# Fitting a nanobody to the strand and helices of a Clr5 domain

A tryptophan presents its broad ring from a helix of the Clr5 domain-containing protein of Sclerotiniaceae. It belongs to a site that combines a helical surface with a strand near the N terminus, and the binder considered here is a nanobody. All structures and binding effects below are computational estimates that only experiments could confirm.

Target sequence: METQTIEFTVEQLLDLHRYWITELFIMDKKSEEEIVNLLHHHKIDVTPSTLHSYLSNWNLLTPRSYMPEYADHRSQC

Starting nanobody: QVQLQESGGGLVQAGGSLRLSCTTSGFTYPGYLMSWFRQAPGEEREFVGAINWIAGRTTYADSVKGRFTISRDNAKNTFYLQMNSLKTEDTAVYYCAASRYVPGRGGTVILITYWGQGTQVTVSS

This is the structural model for those sequences.
């Protein structure tokens, strides 16, 4: 059995998990607070303001209620 | 001690099916990301698919979408890869992996990945 470790910043992990965070926010309609709590449970100690900034940068806070092509962008990670 | 053991590999004709199993022990924590990778001779390990610890959803590499399915049986501590419509390019050693995050120094986060020993899948034409 082999063990590997990789060190990330919280910001790098948000980018790595963009697809899944987008699904939680758009498809599952989770609040930002709920997403922060889920990430904290898994030791990703993101601040609410940092998550908000990333959702804004990903254009998920626009007036549109749905972003059907987010899955296509997941593969670039 | 986290331990992973793959099984179910073998020789199969193109167009056939095979089911791989990954028996896990040494963790009961549901926070692990479980994934399958494969490695053909002379190539880097390639992501095949994973079940996401955040929402329990599956993600697959484009090359296997629609043909491969990941599932988990928590009662048996077993993680599966169902492979259908197999092609010769699917020939590889298949690995299961379990990953989790732990705090790093200075506010960073460390991803720890535990790998199984691998099981050979050979698809003949």

Numbering is sequential along each chain, and residues belong to the binder unless assigned to the target. CDR3 and the adjoining framework pair with the target strand through backbone hydrogen bonds, while CDR2 meets the helices around target W20. Each round alters the template, the best design so far, and is judged against it.

## The CDR3 contacts and neighbouring loops

Round 1 makes the substitution Y101L in CDR3, and predicted affinity decreases sharply. The tyrosine rests against target L13, H17 and I44 and hydrogen-bonds to that histidine. Leucine is shorter and has no hydroxyl, which may explain the loss, although the variant cannot be placed reliably.

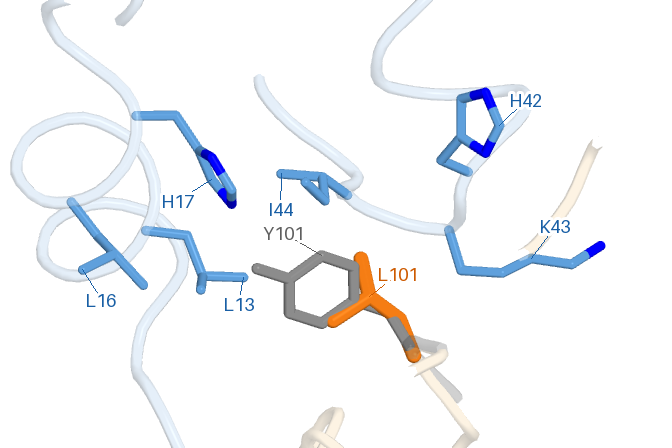
Y101L overlaid on the earlier pose near target L13, H17 and I44, with the old side chain gray, the new one orange and target residues blue. Throughout, dashed lines are the polar contacts of just the one model drawn; the text follows the consensus of the predictions, so the two can differ.

In round 2, R57K/L111V comes out behind in the prediction. In the template, R57 of CDR2 forms salt bridges with target E23 and D28, and L111 of CDR3 lies against target F8. Both replacements shorten the reach of a side chain, but the binding geometry is uncertain and their effects cannot be separated.

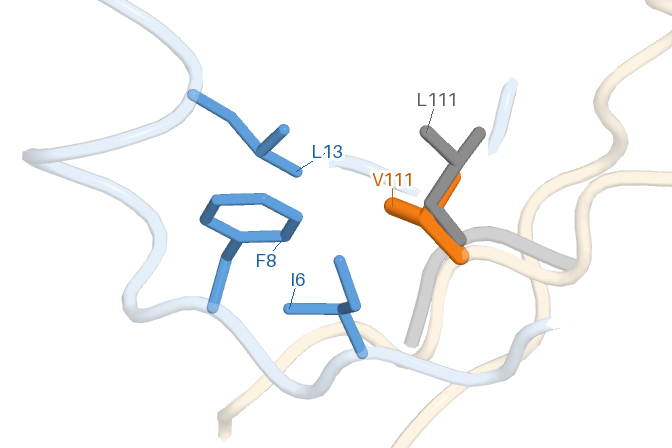
L111V beside target I6, F8 and L13.

Round 3 tests G31P/T59D, which is expected to enhance affinity greatly and becomes the template. Position 31 in CDR1 only grazes target H42 before and after, while position 59 in CDR2 loses a marginal contact with target W20. Elsewhere in CDR1, Y29 now packs against target K43 and Y32 against target H17. Proline may favor a loop shape that presents these rings, though neither substitution can be credited alone.

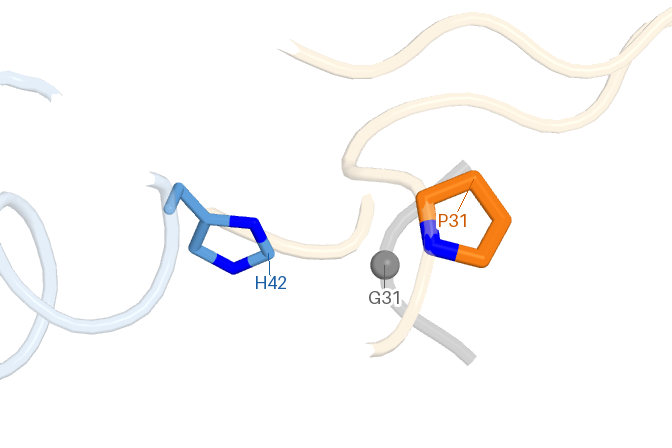
G31P near target H42.

I112Q, in round 4, is predicted to be damaging. This CDR3 isoleucine sits against target T5, whereas glutamine only brushes target Q4 and T5, and the salt bridge from framework R45 to target E2 disappears. A β-branched side chain probably suits the paired strands better.

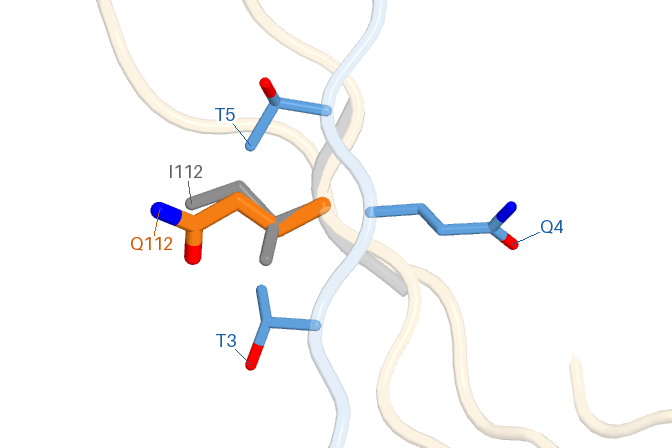
I112Q opposite target T3, Q4 and T5.

Round 5 introduces Y101F, which comes out far behind in the prediction. The ring still meets target L13 and I44 and adds target F8, but loses both its packing and its hydrogen bond with target H17. P103 also leaves target K43. A new hydrogen bond from Y32 to target H17 apparently cannot compensate. Together with Y101L, this suggests that the hydroxyl helps seat the loop.

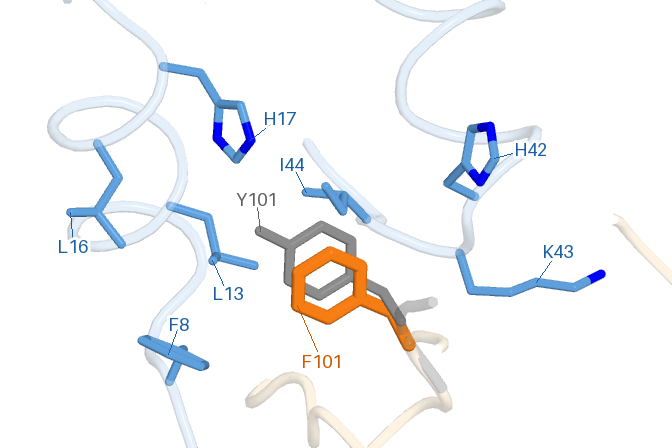
Y101F among target F8, L13, H17 and I44.

With Y29F/T108I in round 6, predicted affinity decreases steeply. F29 makes only faint contact with target K43, and I108 in CDR3 still touches target E7 but cannot supply threonine's hydrogen bond to it. Packing also lapses between Y101 and target H17 and between I110 and target E7. Each substitution removes a hydroxyl, and either could be responsible.

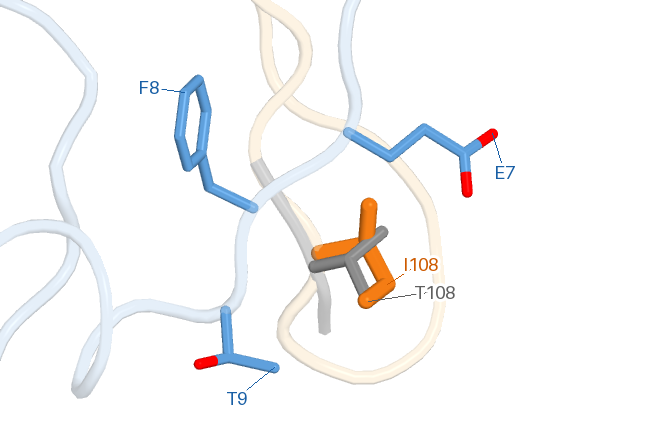
T108I beside target E7, F8 and T9.

Round 7 combines P30H/V109L and is predicted to be severely damaging. P30 in CDR1 skims target H41 and H42, while V109 in CDR3 pairs with the backbone of target F8 and contacts target L13. Larger side chains might disturb either loop, but no dependable pose emerges to show how.

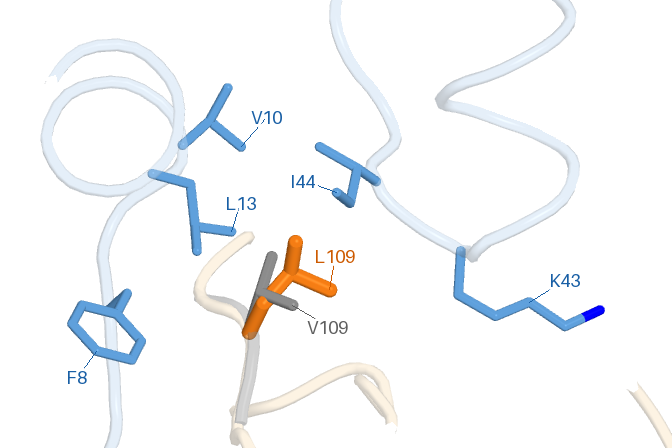
V109L near target F8, V10, L13 and I44.

## CDR1 and CDR2 at the helical surface

Round 8 makes I54V, which is expected to reduce affinity. This CDR2 isoleucine nestles among target W20, L38 and H42, whereas valine retains only a glancing contact, with target L24. The extra carbon seems necessary to reach this largely nonpolar patch.

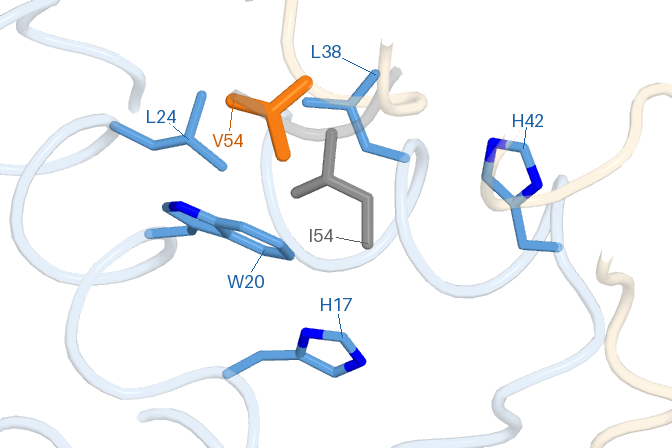
I54V among target W20, L24, L38 and H42.

In round 9, P30V comes out behind in the prediction. Valine touches target H41 and H42 as lightly as proline does, while Y101 loses its packing against target H17. Proline's value may therefore lie in restraining the CDR1 backbone.

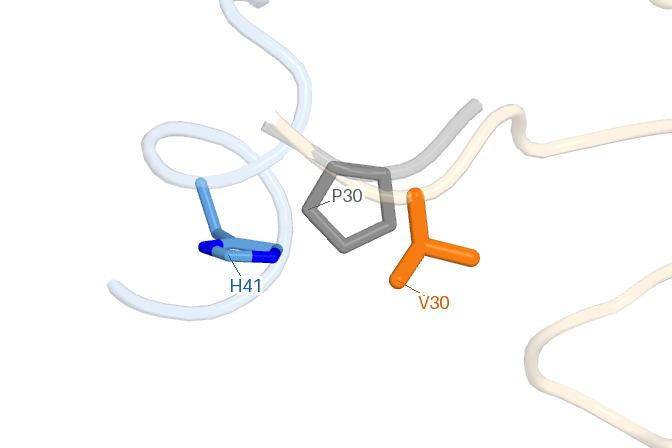
P30V near target H41.

Y29N/R57K, in round 10, is expected to reduce affinity substantially. N29 still contacts target K43. K57 keeps the salt bridge to target E23 but loses the one to target D28, and R45 parts from target E2. Arginine's broad charged group may span neighbouring acids better than lysine, although removing the ring at position 29 could also matter.

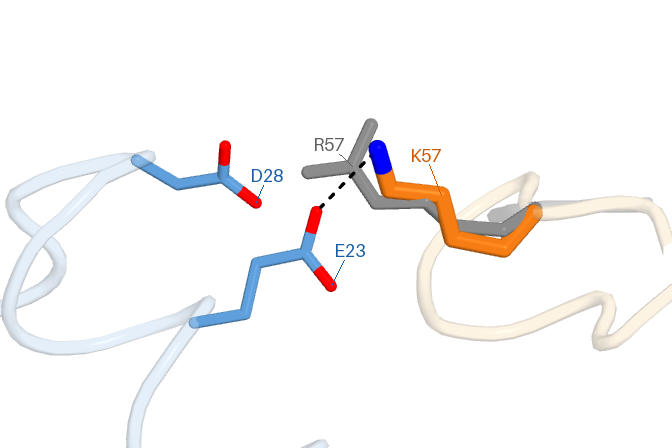
R57K facing target E23 and D28.

Round 11 tries P30T, and predicted affinity decreases. The light contacts with target H41 and H42 persist, R57 gains packing against target W20, and Y101 loses its packing against target H17. Polar and nonpolar replacements both fall short, consistent with a conformational role for proline.

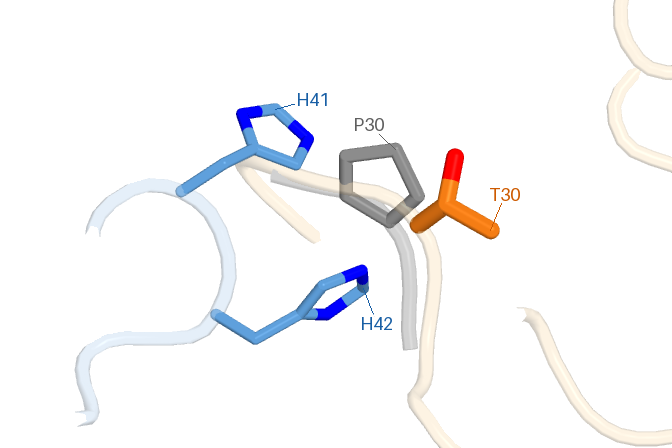
P30T near target H41 and H42.

## The paired strands and the interface rim

In round 12, T108I/L111Y is predicted to be damaging. Y111 preserves the backbone bond to target I6 and packs against it as well as target F8, while Y32 gains a hydrogen bond to target H17. However, target E7 loses its hydrogen bond from position 108 and its contact with I110. The same losses occur in round 6, which casts suspicion on T108I without isolating it.

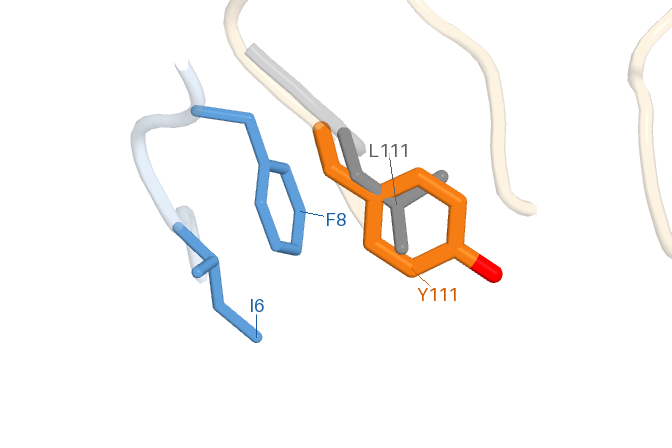
L111Y beside target I6 and F8.

Round 13 pairs Y29F/V109T and comes out far behind in the prediction. F29 still rests on target K43, and T109 keeps valine's contacts with target F8 and L13. Y101 gains target F8, while P103 loses target K43. These modest shifts do not explain so large a penalty. A polar group beside target L13, or the missing hydroxyl at position 29, may contribute.

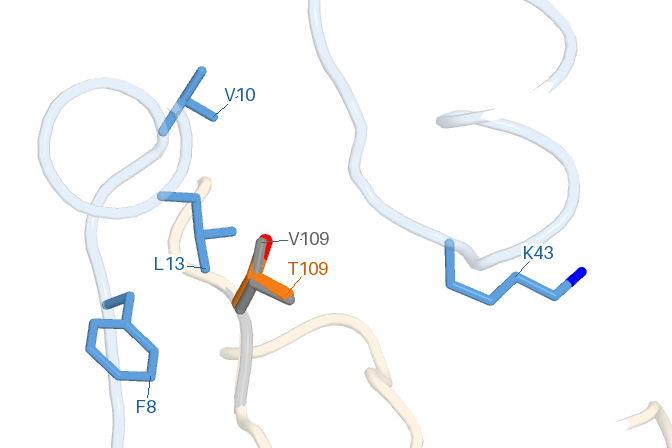
V109T near target F8, V10, L13 and K43.

W53L, in round 14, is predicted to be advantageous and joins the template. Although W53 in CDR2 meets target H42 in the starting design, it has no stable target contact by this stage, and neither does leucine. The contacts leave the gain unexplained. Y101 loses its packing against target H17 here too, so that loss alone need not be harmful.

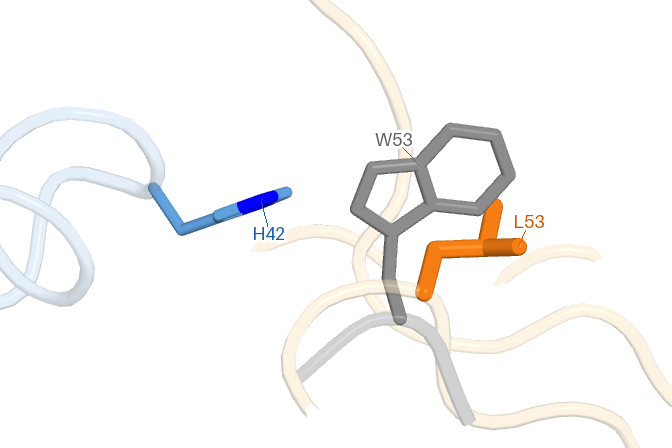
W53L near target H42.

Round 15 makes V109W/Y114V, and predicted affinity decreases sharply. W109 retains the backbone bond and spreads over target V10, L13, I44 and D45, while Y101 gains packing against target F8 and H17. At the end of CDR3, V114 keeps target M1 but loses target T3. Crowding by tryptophan or loss of the tyrosine may outweigh the added contacts.

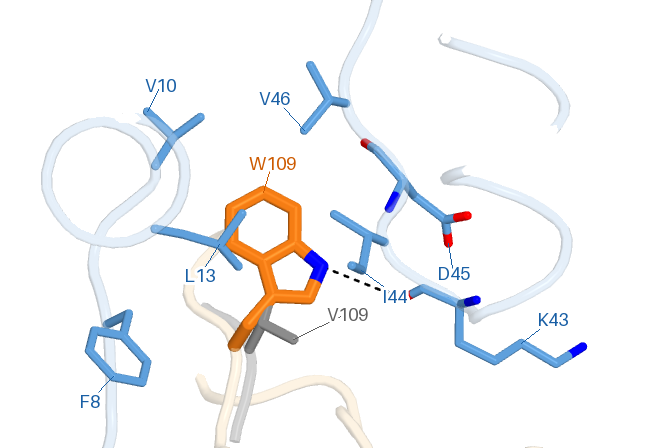
V109W among target V10, L13, I44 and D45.

In round 16, L111A is expected to reduce affinity greatly. Alanine keeps both the backbone bond to target I6 and contact with target F8. Since the partners are unchanged, the likely cost is that a methyl group covers much less nonpolar surface than leucine.

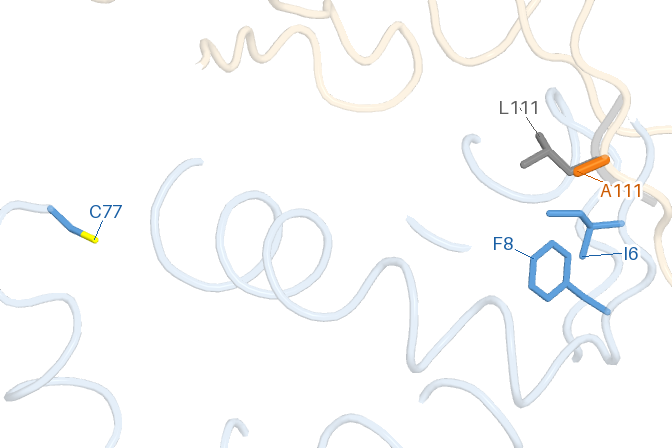
L111A near target I6, F8 and C77.

R57W/D59Q, in round 17, comes out behind in the prediction. In the current template, R57 forms a salt bridge with target E23 and D59 with target R74. Both vanish: W57 lies against target W20, and Q59 finds no lasting partner. Target M1 also exchanges its contact with binder Y114 for one with binder Q3. The aromatic packing apparently does not repay the lost charge pairing.

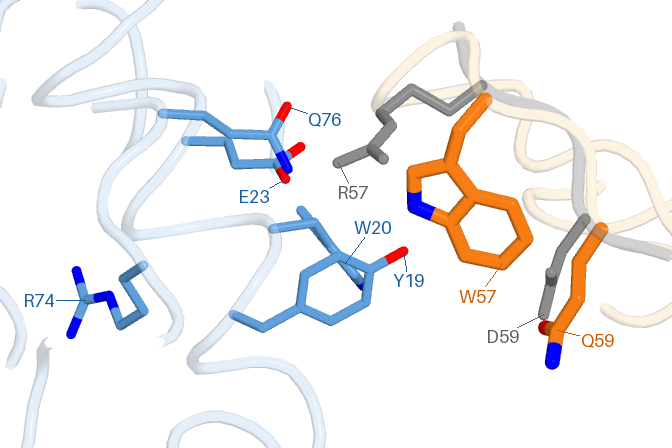
R57W/D59Q near target W20, E23 and R74.

Round 18 tests S35F in CDR1, which is predicted to be severely damaging. Neither residue makes a persistent target contact, so the interface offers no direct explanation. The bulky ring may disrupt the nanobody's own packing beneath its loops.

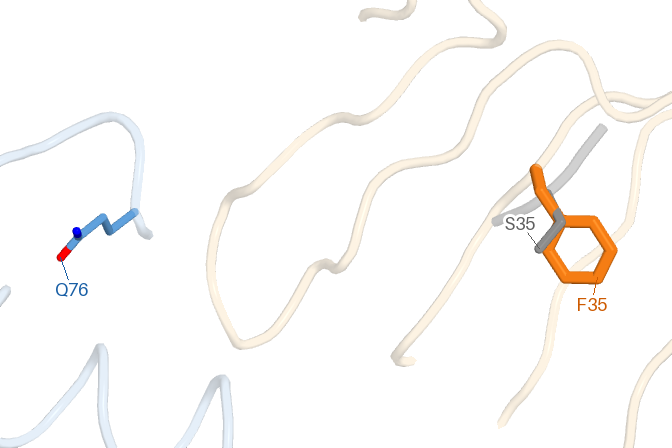
S35F with target Q76.

## The whole interface

The best design carries G31P/W53L/T59D and comes out far ahead of the starting nanobody in the prediction.

Final nanobody: QVQLQESGGGLVQAGGSLRLSCTTSGFTYPPYLMSWFRQAPGEEREFVGAINLIAGRTDYADSVKGRFTISRDNAKNTFYLQMNSLKTEDTAVYYCAASRYVPGRGGTVILITYWGQGTQVTVSS

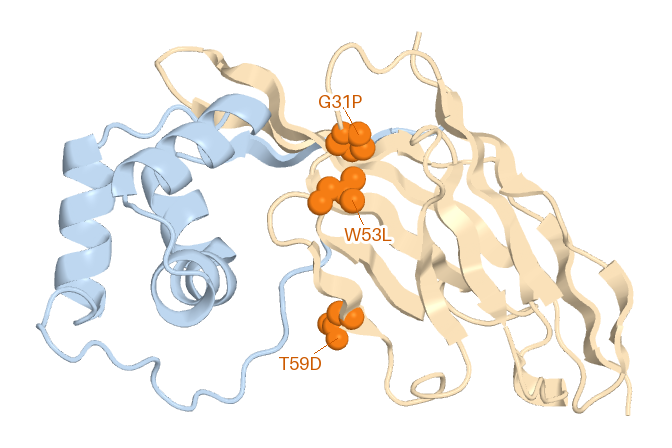
The final complex, with the target pale blue, the binder pale orange and the side chains of G31P/W53L/T59D as orange spheres.

The predictions favor a binder that pairs with the target strand, using the backbones of V109, L111, T113 and W115 against target F8, I6, Q4 and E2, respectively. Side chains matter even where this pairing survives: leucine is preferred at 111 and isoleucine at 112. Paired substitutions suggest, less firmly, a compact nonpolar residue at 109 and a hydrogen-bond donor at 108 for target E7.

On the helical surface, the predictions favor tyrosine at 101, with its hydroxyl on target H17, and isoleucine at 54 beside target W20 and H42. The preferred CDR1 has prolines at 30 and 31 flanked by tyrosines, and the preferred CDR2 has leucine at 53, with R57 and D59 opposite target E23 and R74. Support for positions 29, 31, 57 and 59 comes only from combined substitutions. The changes to avoid are trimming the nonpolar contacts, removing the hydroxyl at 101, replacing P30 and adding bulk at 35. Extra contacts alone do not ensure higher predicted affinity.